Replacing residues in a minibinder against an aphid farnesol dehydrogenase-like protein

The target, a farnesol dehydrogenase-like protein from Aphidinae, or possibly one domain of it: MKEFEINGHIININSDIGHYPPTLMANISVYSATKFSSVSITESLRELLALQMLPIRVTSISPGLVDTEMVDMITATNISPMLKPSNIADAIVYALSAPQYVNISEILIRPTSETMLPFIKDALQELNISL

The starting binder, 75 residues long: PNPLVVFKTGDDMTVVYKDDDGNIVRERITKEELGVLIVDLGDVIIVVIERDDDFDPSDDERIALYREYASLFNQ

Co-folded model of the target and the binder:
């Protein structure tokens, strides 16, 4: 019998576009498809470890927009609410805090009032759609 | 991409990596620094190991096993 004293937690950082394809943002559709695959593979790993009776937990964390150095260059206009890096870290700690027999499998986390409207405004105008 | 390996003891976290010379380095990291690192890395898998031990190079087999599992996500 193979003996592992493994007391671990695998956390895959995914994205909210692995759950919801980007509306009218075709230029990131392939990237979104890869995130759907990553979310799916996260669950497949959880089930594989469970079938092996290994006490290893697996969590997918899927954030929306996060305030980063790159986003600072884009958002000089501040057009959507965003998460802070600390919000991602808090989600990780929350998933770890559960009892060992509890697997928090997915945390989908978005800033309140997140909207893609600023990123799709030209597409809406081209399609003659008013909000 | 290589997983980010984190040893956690209570609220204390230590990230483990190999430096440019191939040495195993352990560096203490705060929760806030972890959040910034994760956002900067983007596509990252985190392996958290709850242990109260100093990292021993003989533990490379366990880290290698976690890295193998992580490779399913990004390659």
């Amino acid at each position: 019998m193979k003996e592992f004293e493994i007391n671990g937690h695998i956390i895959n950082i995914n994205s909210d576009i692995g759950h919801y394809p980007p509306t009218l943002m075709a230029n990131i559709s392939v990237y979104s498809a890869t995130k759907f695959s990553s979310v799916s593979i996260t669950e497949s790993l959880r089930e594989l470890l469970a079938l092996q009776m290994l006490p290893i937990r697996v969590t997918s964390i899927s954030p929306g927009l996060v305030d980063t150095e790159m986003v600072d260059m884009i958002t000089a206009t501040n057009i959507s609410p965003m998460l802070k890096p600390s919000n991602i870290a808090d989600a990780i700690v929350y998933a770890l805090s559960a009892p060992q027999y509890v697997n928090i499998s997915e945390i989908l986390i978005r800033p309140t009032s997140e909207t893609m409207l600023p990123f799709i405004k030209d597409a809406l105008q081209e399609l003659n759609i008013s909000l | 991409p290589n997983p980010l390996v984190v040893f956690k003891t209570g609220d204390d976290m230590t990230v483990v990596y190999k430096d440019d010379d191939g040495n195993i380095v352990r560096e203490r990291i705060t929760k806030e620094e972890l959040g910034v690192l994760i956002v900067d890395l983007g596509d990252v898998i985190i392996v958290v190991i709850e242990r109260d031990d100093d990292f021993d190079p003989s533990d490379d087999e366990r880290i290698a096993l976690y890295r193998e599992y992580a490779s399913l996500f990004n390659q």

The site is a target strand flanked by largely hydrophobic helical surfaces. The binder's fourth strand pairs with the backbone of target His9, Ile11 and Ile13. Its first helix lies near target Pro85 and Ala89, and its second near target Ile41 and Leu45. All structures and outcomes here come from computer prediction, not from experiments. Each step makes replacements in the parent sequence, the best binder so far.

Step 1. Does Gly35→Asn/Tyr66→His increase predicted binding, decrease it or leave it unchanged? Result: It decreases it sharply. In the parent, first-helix Gly35 grazes target Pro85 and Ala89, while second-helix Tyr66 rests against target Ile10 and Ile56. Asparagine may crowd the first spot, or histidine may be too polar for the second, but the variant cannot be placed reliably enough to tell.

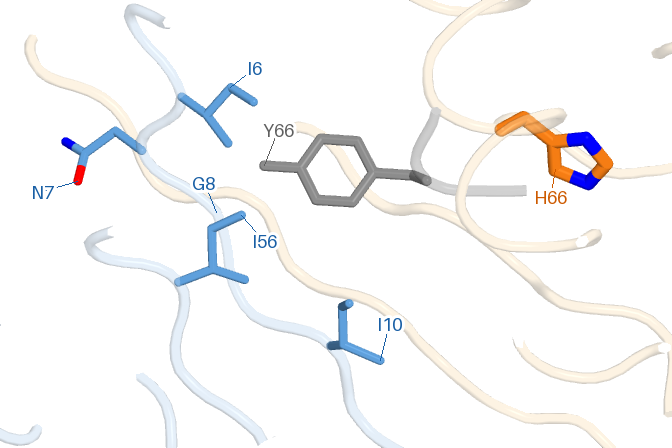
Tyr66→His, overlaid on the parent's pose near target Ile10 and Ile56, with the old side chain gray, the new one orange and target residues blue. Here and below, any dashes link polar atoms that lie close in one sampled model; the discussion ignores those that don't recur across predictions.

Step 2. Does Lys31→Ala/Ile49→Arg favour or disfavour modelled binding? Result: It strongly disfavours it. Lys31, in the first helix, lies across target Ala89 and Val93 and forms a salt bridge with Asp90, which alanine cannot do. Arginine also adds charge to the pairing strand near target Asn7. No trustworthy pose emerges, so either could be responsible.

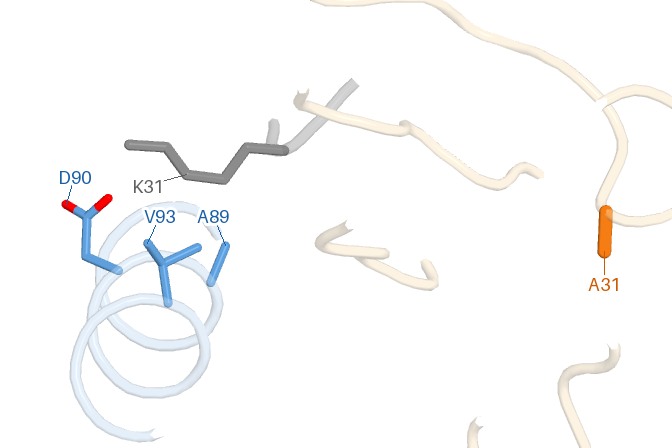
Lys31→Ala, overlaid on the parent's pose beside target Ala89, Asp90 and Val93.

Step 3. Is Gly42→His/Leu72→Phe predicted to be a better binder than the parent? Result: No, they are on par. Second-helix Leu72 only brushes target Ile41 and Leu45, whereas phenylalanine settles against both and reaches Ser44 and Leu48. His42, in a loop, makes no lasting contact. The extra packing brings no net gain, and the parent stays.

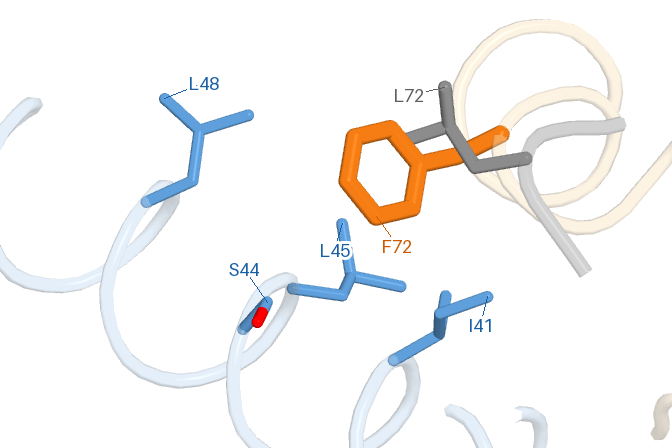
Leu72→Phe with target Ile41, Ser44, Leu45 and Leu48.

Step 4. Can you order Val44→Ile/Leu72→Gly without expecting to lose binding? Result: Yes, predicted binding holds steady. Ile44 keeps valine's backbone hydrogen bond and packing with target Ile13. Gly72 gives up leucine's light contacts, which suggests they matter little. The parent is retained.

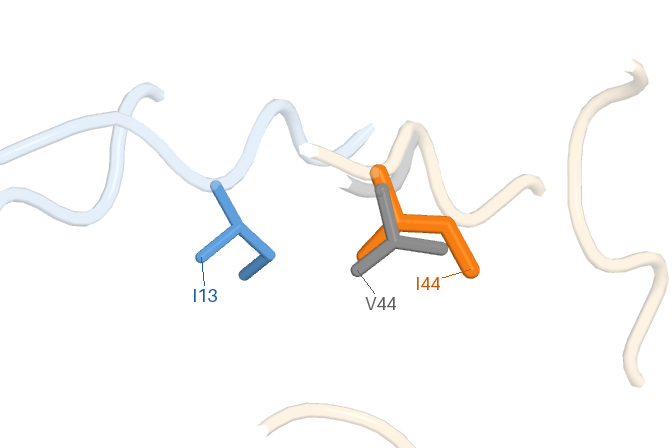
Val44→Ile beside target Ile13.

Step 5. How would you classify predicted binding after Val47→Ile/Tyr66→Trp? Result: Essentially unchanged, so neither is kept. Strand residue 47 still skims target His9 and Ile10. Trp66 loses tyrosine's contacts, but binder Tyr69 picks up target Ile56, perhaps compensating.

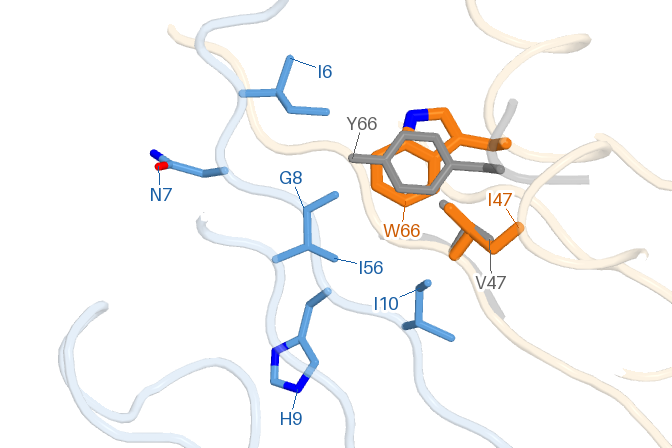
Tyr66→Trp/Val47→Ile near target His9, Ile10 and Ile56.

Step 6. What does Ile46→Leu/Leu72→Phe do to modelled binding? Result: It favours binding, and this becomes the parent sequence. Leu46 keeps the backbone bond to target Ile11, while its side chain moves from target Ile13 to Ile11 and Ile92, linking strand to helix. Phe72 covers target Ile41, Ser44 and Leu45. Since Phe72 brought no gain in step 3, leucine is the likelier cause, though it is not tested alone.

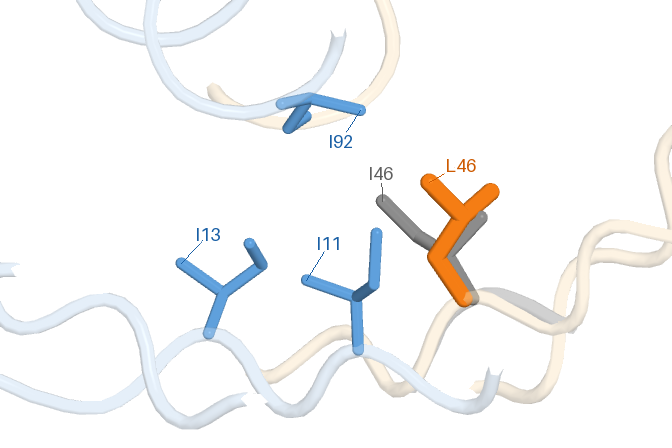
Ile46→Leu among target Ile11, Ile13 and Ile92.

Step 7. Should Lys31→Glu/Ser58→His bind better than this parent? Result: No, it is predicted to be a poorer binder. Glu31 still meets target Val93, but puts a negative charge beside target Asp90 where the salt bridge was. Second-helix residue 58 has no stable contact before or after, so the charge reversal is the probable cause.

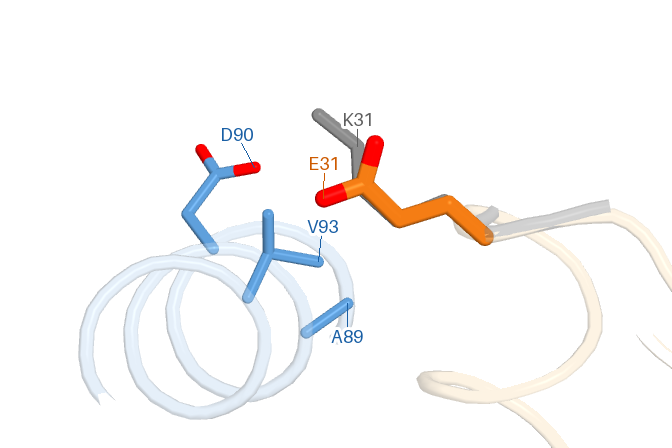
Lys31→Glu with target Ala89, Asp90 and Val93.

Step 8. Is Glu61→Asn/Tyr66→Leu a safe order? Result: Yes, binding is expected to stay level, and the parent remains. Leu66 keeps target Ile56 and adds Ile6, so a ring seems unnecessary here. Second-helix residue 61 does not engage the target in either form.

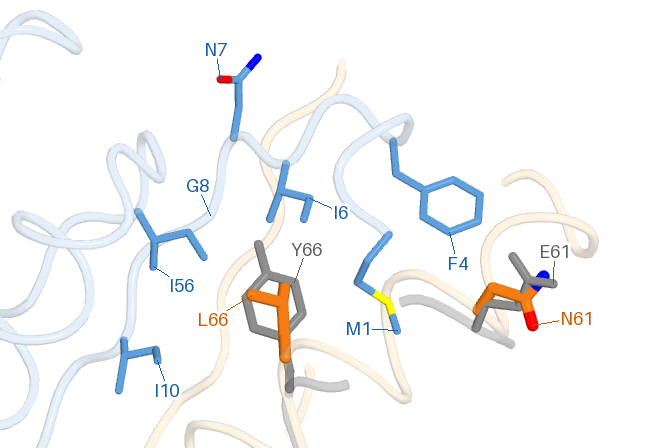
Tyr66→Leu/Glu61→Asn with target Phe4, Ile6 and Ile56.

Step 9. Does predicted binding rise, fall or hold with Leu46→Tyr/Arg62→Asn? Result: It falls steeply. Tyr46 stays paired with target Ile11 but loses Ile92, and second-helix Asn62 loses arginine's faint contact with target Glu5. The binder shifts, and its Lys8 leaves target Leu96. Tyrosine may be too bulky for leucine's niche, although asparagine could contribute.

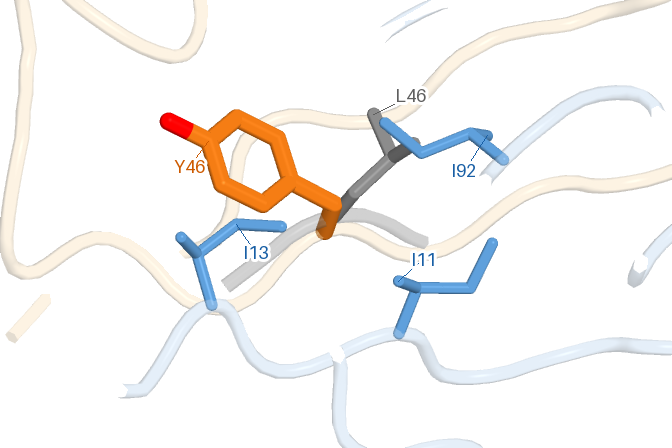
Leu46→Tyr with target Ile11, Ile13 and Ile92.

Step 10. Does Val48→Leu/Leu65→Val help or hinder modelled binding? Result: It hinders it. Leu48 preserves the backbone bond to target His9 and the contact with Leu96, while second-helix Val65 loses a glancing touch on target Phe4. These small differences do not clearly explain the drop. Valine's general preference for strands over helices might count against both replacements.

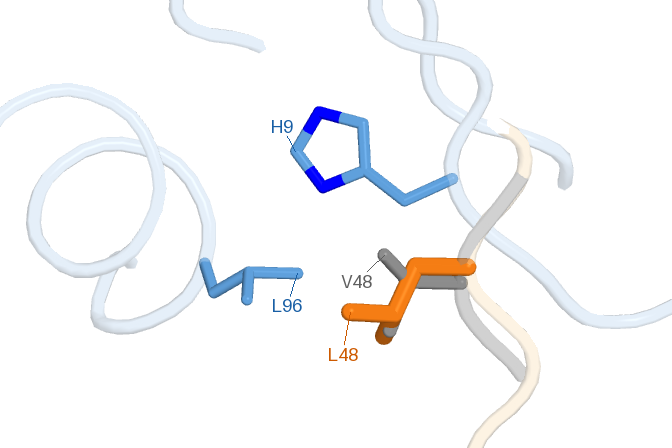
Val48→Leu beside target His9 and Leu96.

Step 11. Is Met13→Phe/Arg62→Gln predicted to outperform the parent? Result: Yes, and it becomes the new parent sequence. Gln62 lies against target Phe4, where arginine only grazed Glu5. In the second strand, Phe13 just reaches target Val93, while methionine had no regular partner. Binder Glu50 also gains a hydrogen bond to target Asn7, and binder Tyr69 reaches target Leu54 and Ile56. The benefit may be spread across these contacts.

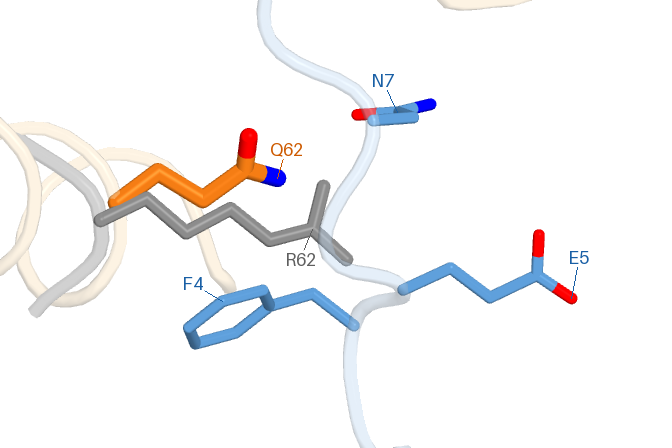
Arg62→Gln near target Phe4, Glu5 and Asn7.

Step 12. Can you order Ile38→Arg/Val39→Ile without worry? Result: No, predicted binding drops heavily. In the first helix, Arg38 keeps target Ile13 and adds a hydrogen bond to the backbone of Asn14. Ile39 retains target Thr68 but loses Val66 and Pro85, and binder Val44 stops packing against target Ile13. The larger side chains may disturb the fit more than the new bond repays.

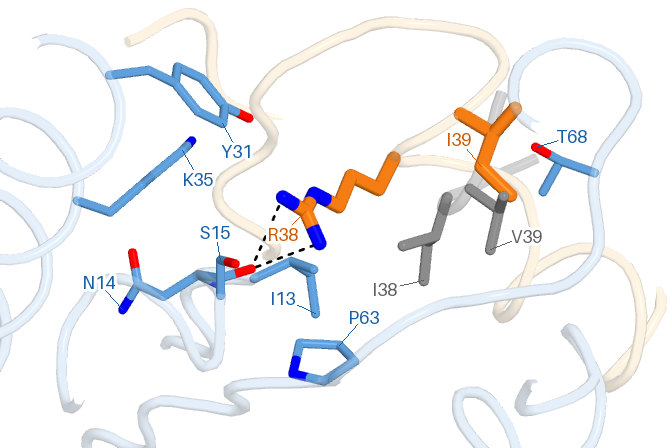
Ile38→Arg/Val39→Ile near target Ile13, Asn14 and Thr68.

Step 13. How would you classify predicted binding after Ile49→Leu/Phe73→Leu? Result: Increased, and both replacements are carried forward. Second-helix Leu73 keeps phenylalanine's contacts with target Asn12, Ile41, Thr42 and Leu45, and Leu49 remains lightly engaged. More changes nearby: binder Glu50 pairs backbone to backbone with target Asn7, Arg51 meets target Ile6, and Gln62 bonds to the backbone of target Glu3. The binder may be seating more closely, though neither replacement can claim that alone.

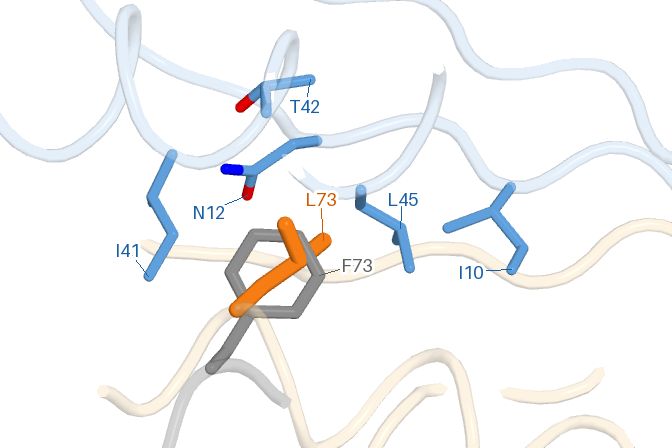
Phe73→Leu among target Asn12, Ile41, Thr42 and Leu45.

Step 14. Does Leu46→Gln/Gln62→Asn favour modelled binding? Result: It greatly disfavours it. Polar Gln46 loses the backbone bond to target Ile11 and the contact with Ile92, and binder Val44 unpairs from target Ile13. Shorter Asn62 loses glutamine's bonds to the backbone of target Glu3, Glu5 and Ile6. As in step 9, positions 46 and 62 change together, so their effects cannot be separated.

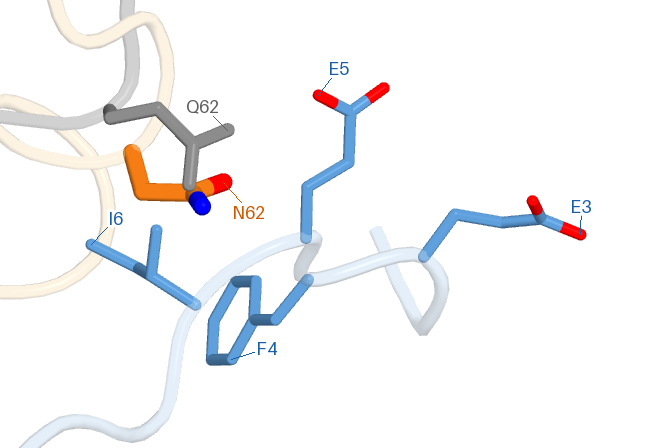
Gln62→Asn beside target Glu3, Phe4, Glu5 and Ile6.

Step 15. Is Val39→Ser/Phe72→Arg predicted to beat the parent? Result: No, they are about equal, and the parent stays. Ser39 keeps only target Pro85, and Arg72 only target Leu48. The lost packing appears dispensable, consistent with the tolerance of position 72 in steps 3 and 4.

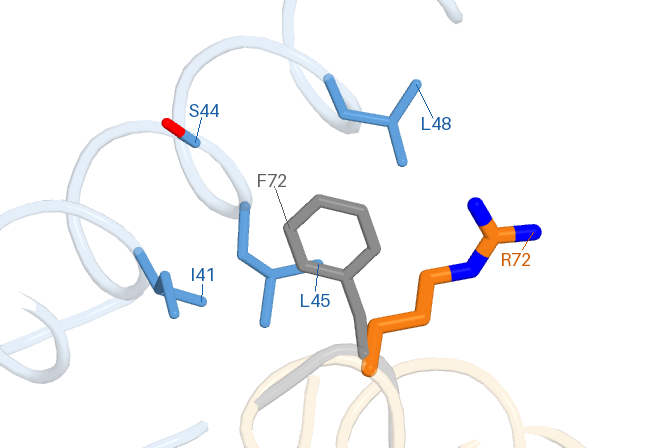
Phe72→Arg with target Ile41, Ser44, Leu45 and Leu48.

Step 16. Can you order Leu65→Arg/Ala70→Arg and expect to keep binding? Result: No, a large loss is predicted. In the parent's second helix, Leu65 contacts target Lys2 and Phe4, and Ala70 sits against target Ile10. Neither arginine finds a stable partner, and the binder moves, despite gaining bonds through its Asp52. Long, charged side chains probably suit this mostly hydrophobic face poorly.

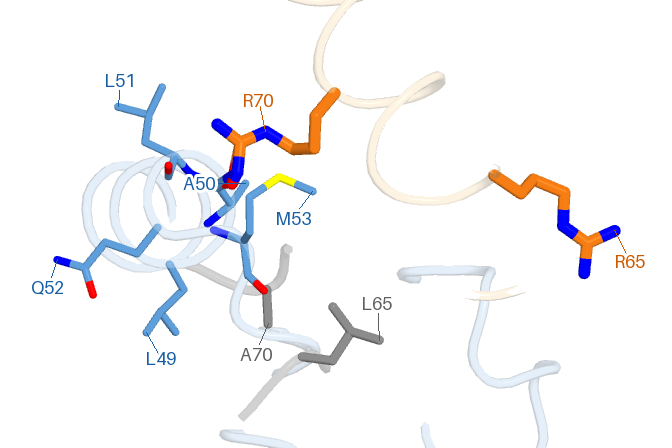
Leu65→Arg/Ala70→Arg, with the parent overlaid on the new pose, near target Leu49, Gln52 and Met53.

Step 17. Is predicted binding increased, decreased or unchanged by Gly42→Ala/Tyr69→Phe? Result: Decreased. Second-helix Phe69 keeps target Phe4, Leu49 and Leu54 and adds Ile56, but lacks the hydroxyl that bonds to target Gln52. Ala42 loses glycine's slight contact with target Ile13. Since histidine at 42 was tolerated in step 3, the missing hydroxyl is the likelier explanation.

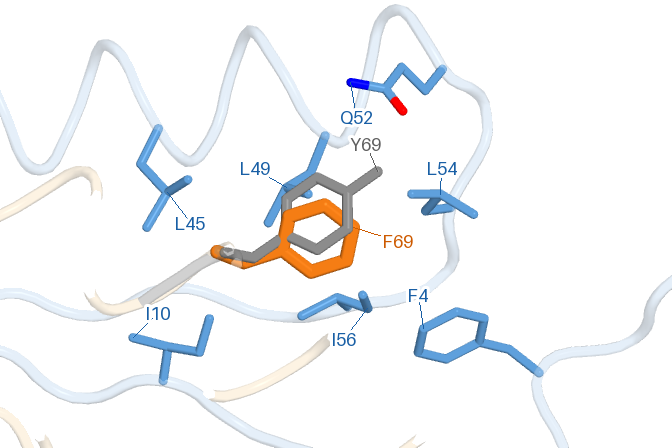
Tyr69→Phe among target Phe4, Leu49, Gln52, Leu54 and Ile56.

The best design is the parent from step 13, carrying Met13→Phe/Ile46→Leu/Ile49→Leu/Arg62→Gln/Leu72→Phe/Phe73→Leu. It is predicted to bind far better than the start, with a confidently modelled interface.

Its sequence: PNPLVVFKTGDDFTVVYKDDDGNIVRERITKEELGVLIVDLGDVILVVLERDDDFDPSDDEQIALYREYASFLNQ

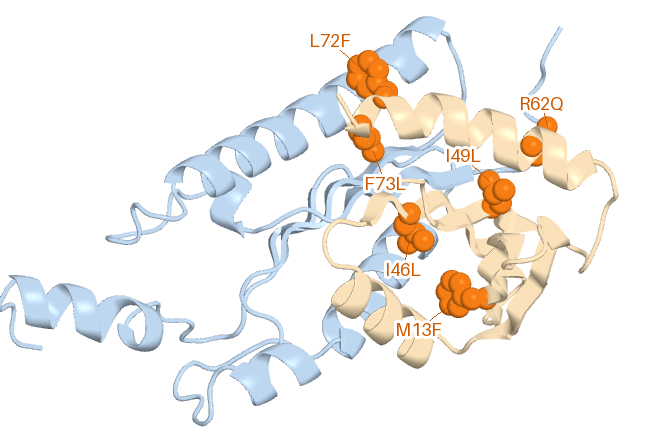
The final complex, with the target pale blue, the binder pale orange and side chains that differ from the start as orange spheres.

The predictions favour a binder whose strand pairs through residues 44, 46, 48 and 50 with target Ile13, Ile11, His9 and Asn7, with leucine at 46 reaching target Ile92. On one side, they favour Lys31 opposite target Asp90. On the other, they favour Gln62 along the target's N-terminal backbone, Tyr69 bonding to target Gln52, and nonpolar Leu65, Ala70 and Leu73 against target Phe4, Ile10 and Leu45, respectively. Binder position 72 appears permissive, and 66 accepts leucine or tryptophan.

With the caution that every replacement is tested in a pair, the predictions argue against losing the positive charge at binder position 31, enlarging 38 and 39 together, tyrosine or glutamine at 46, asparagine at 62, arginines at 65 and 70, and removing the hydroxyl at 69.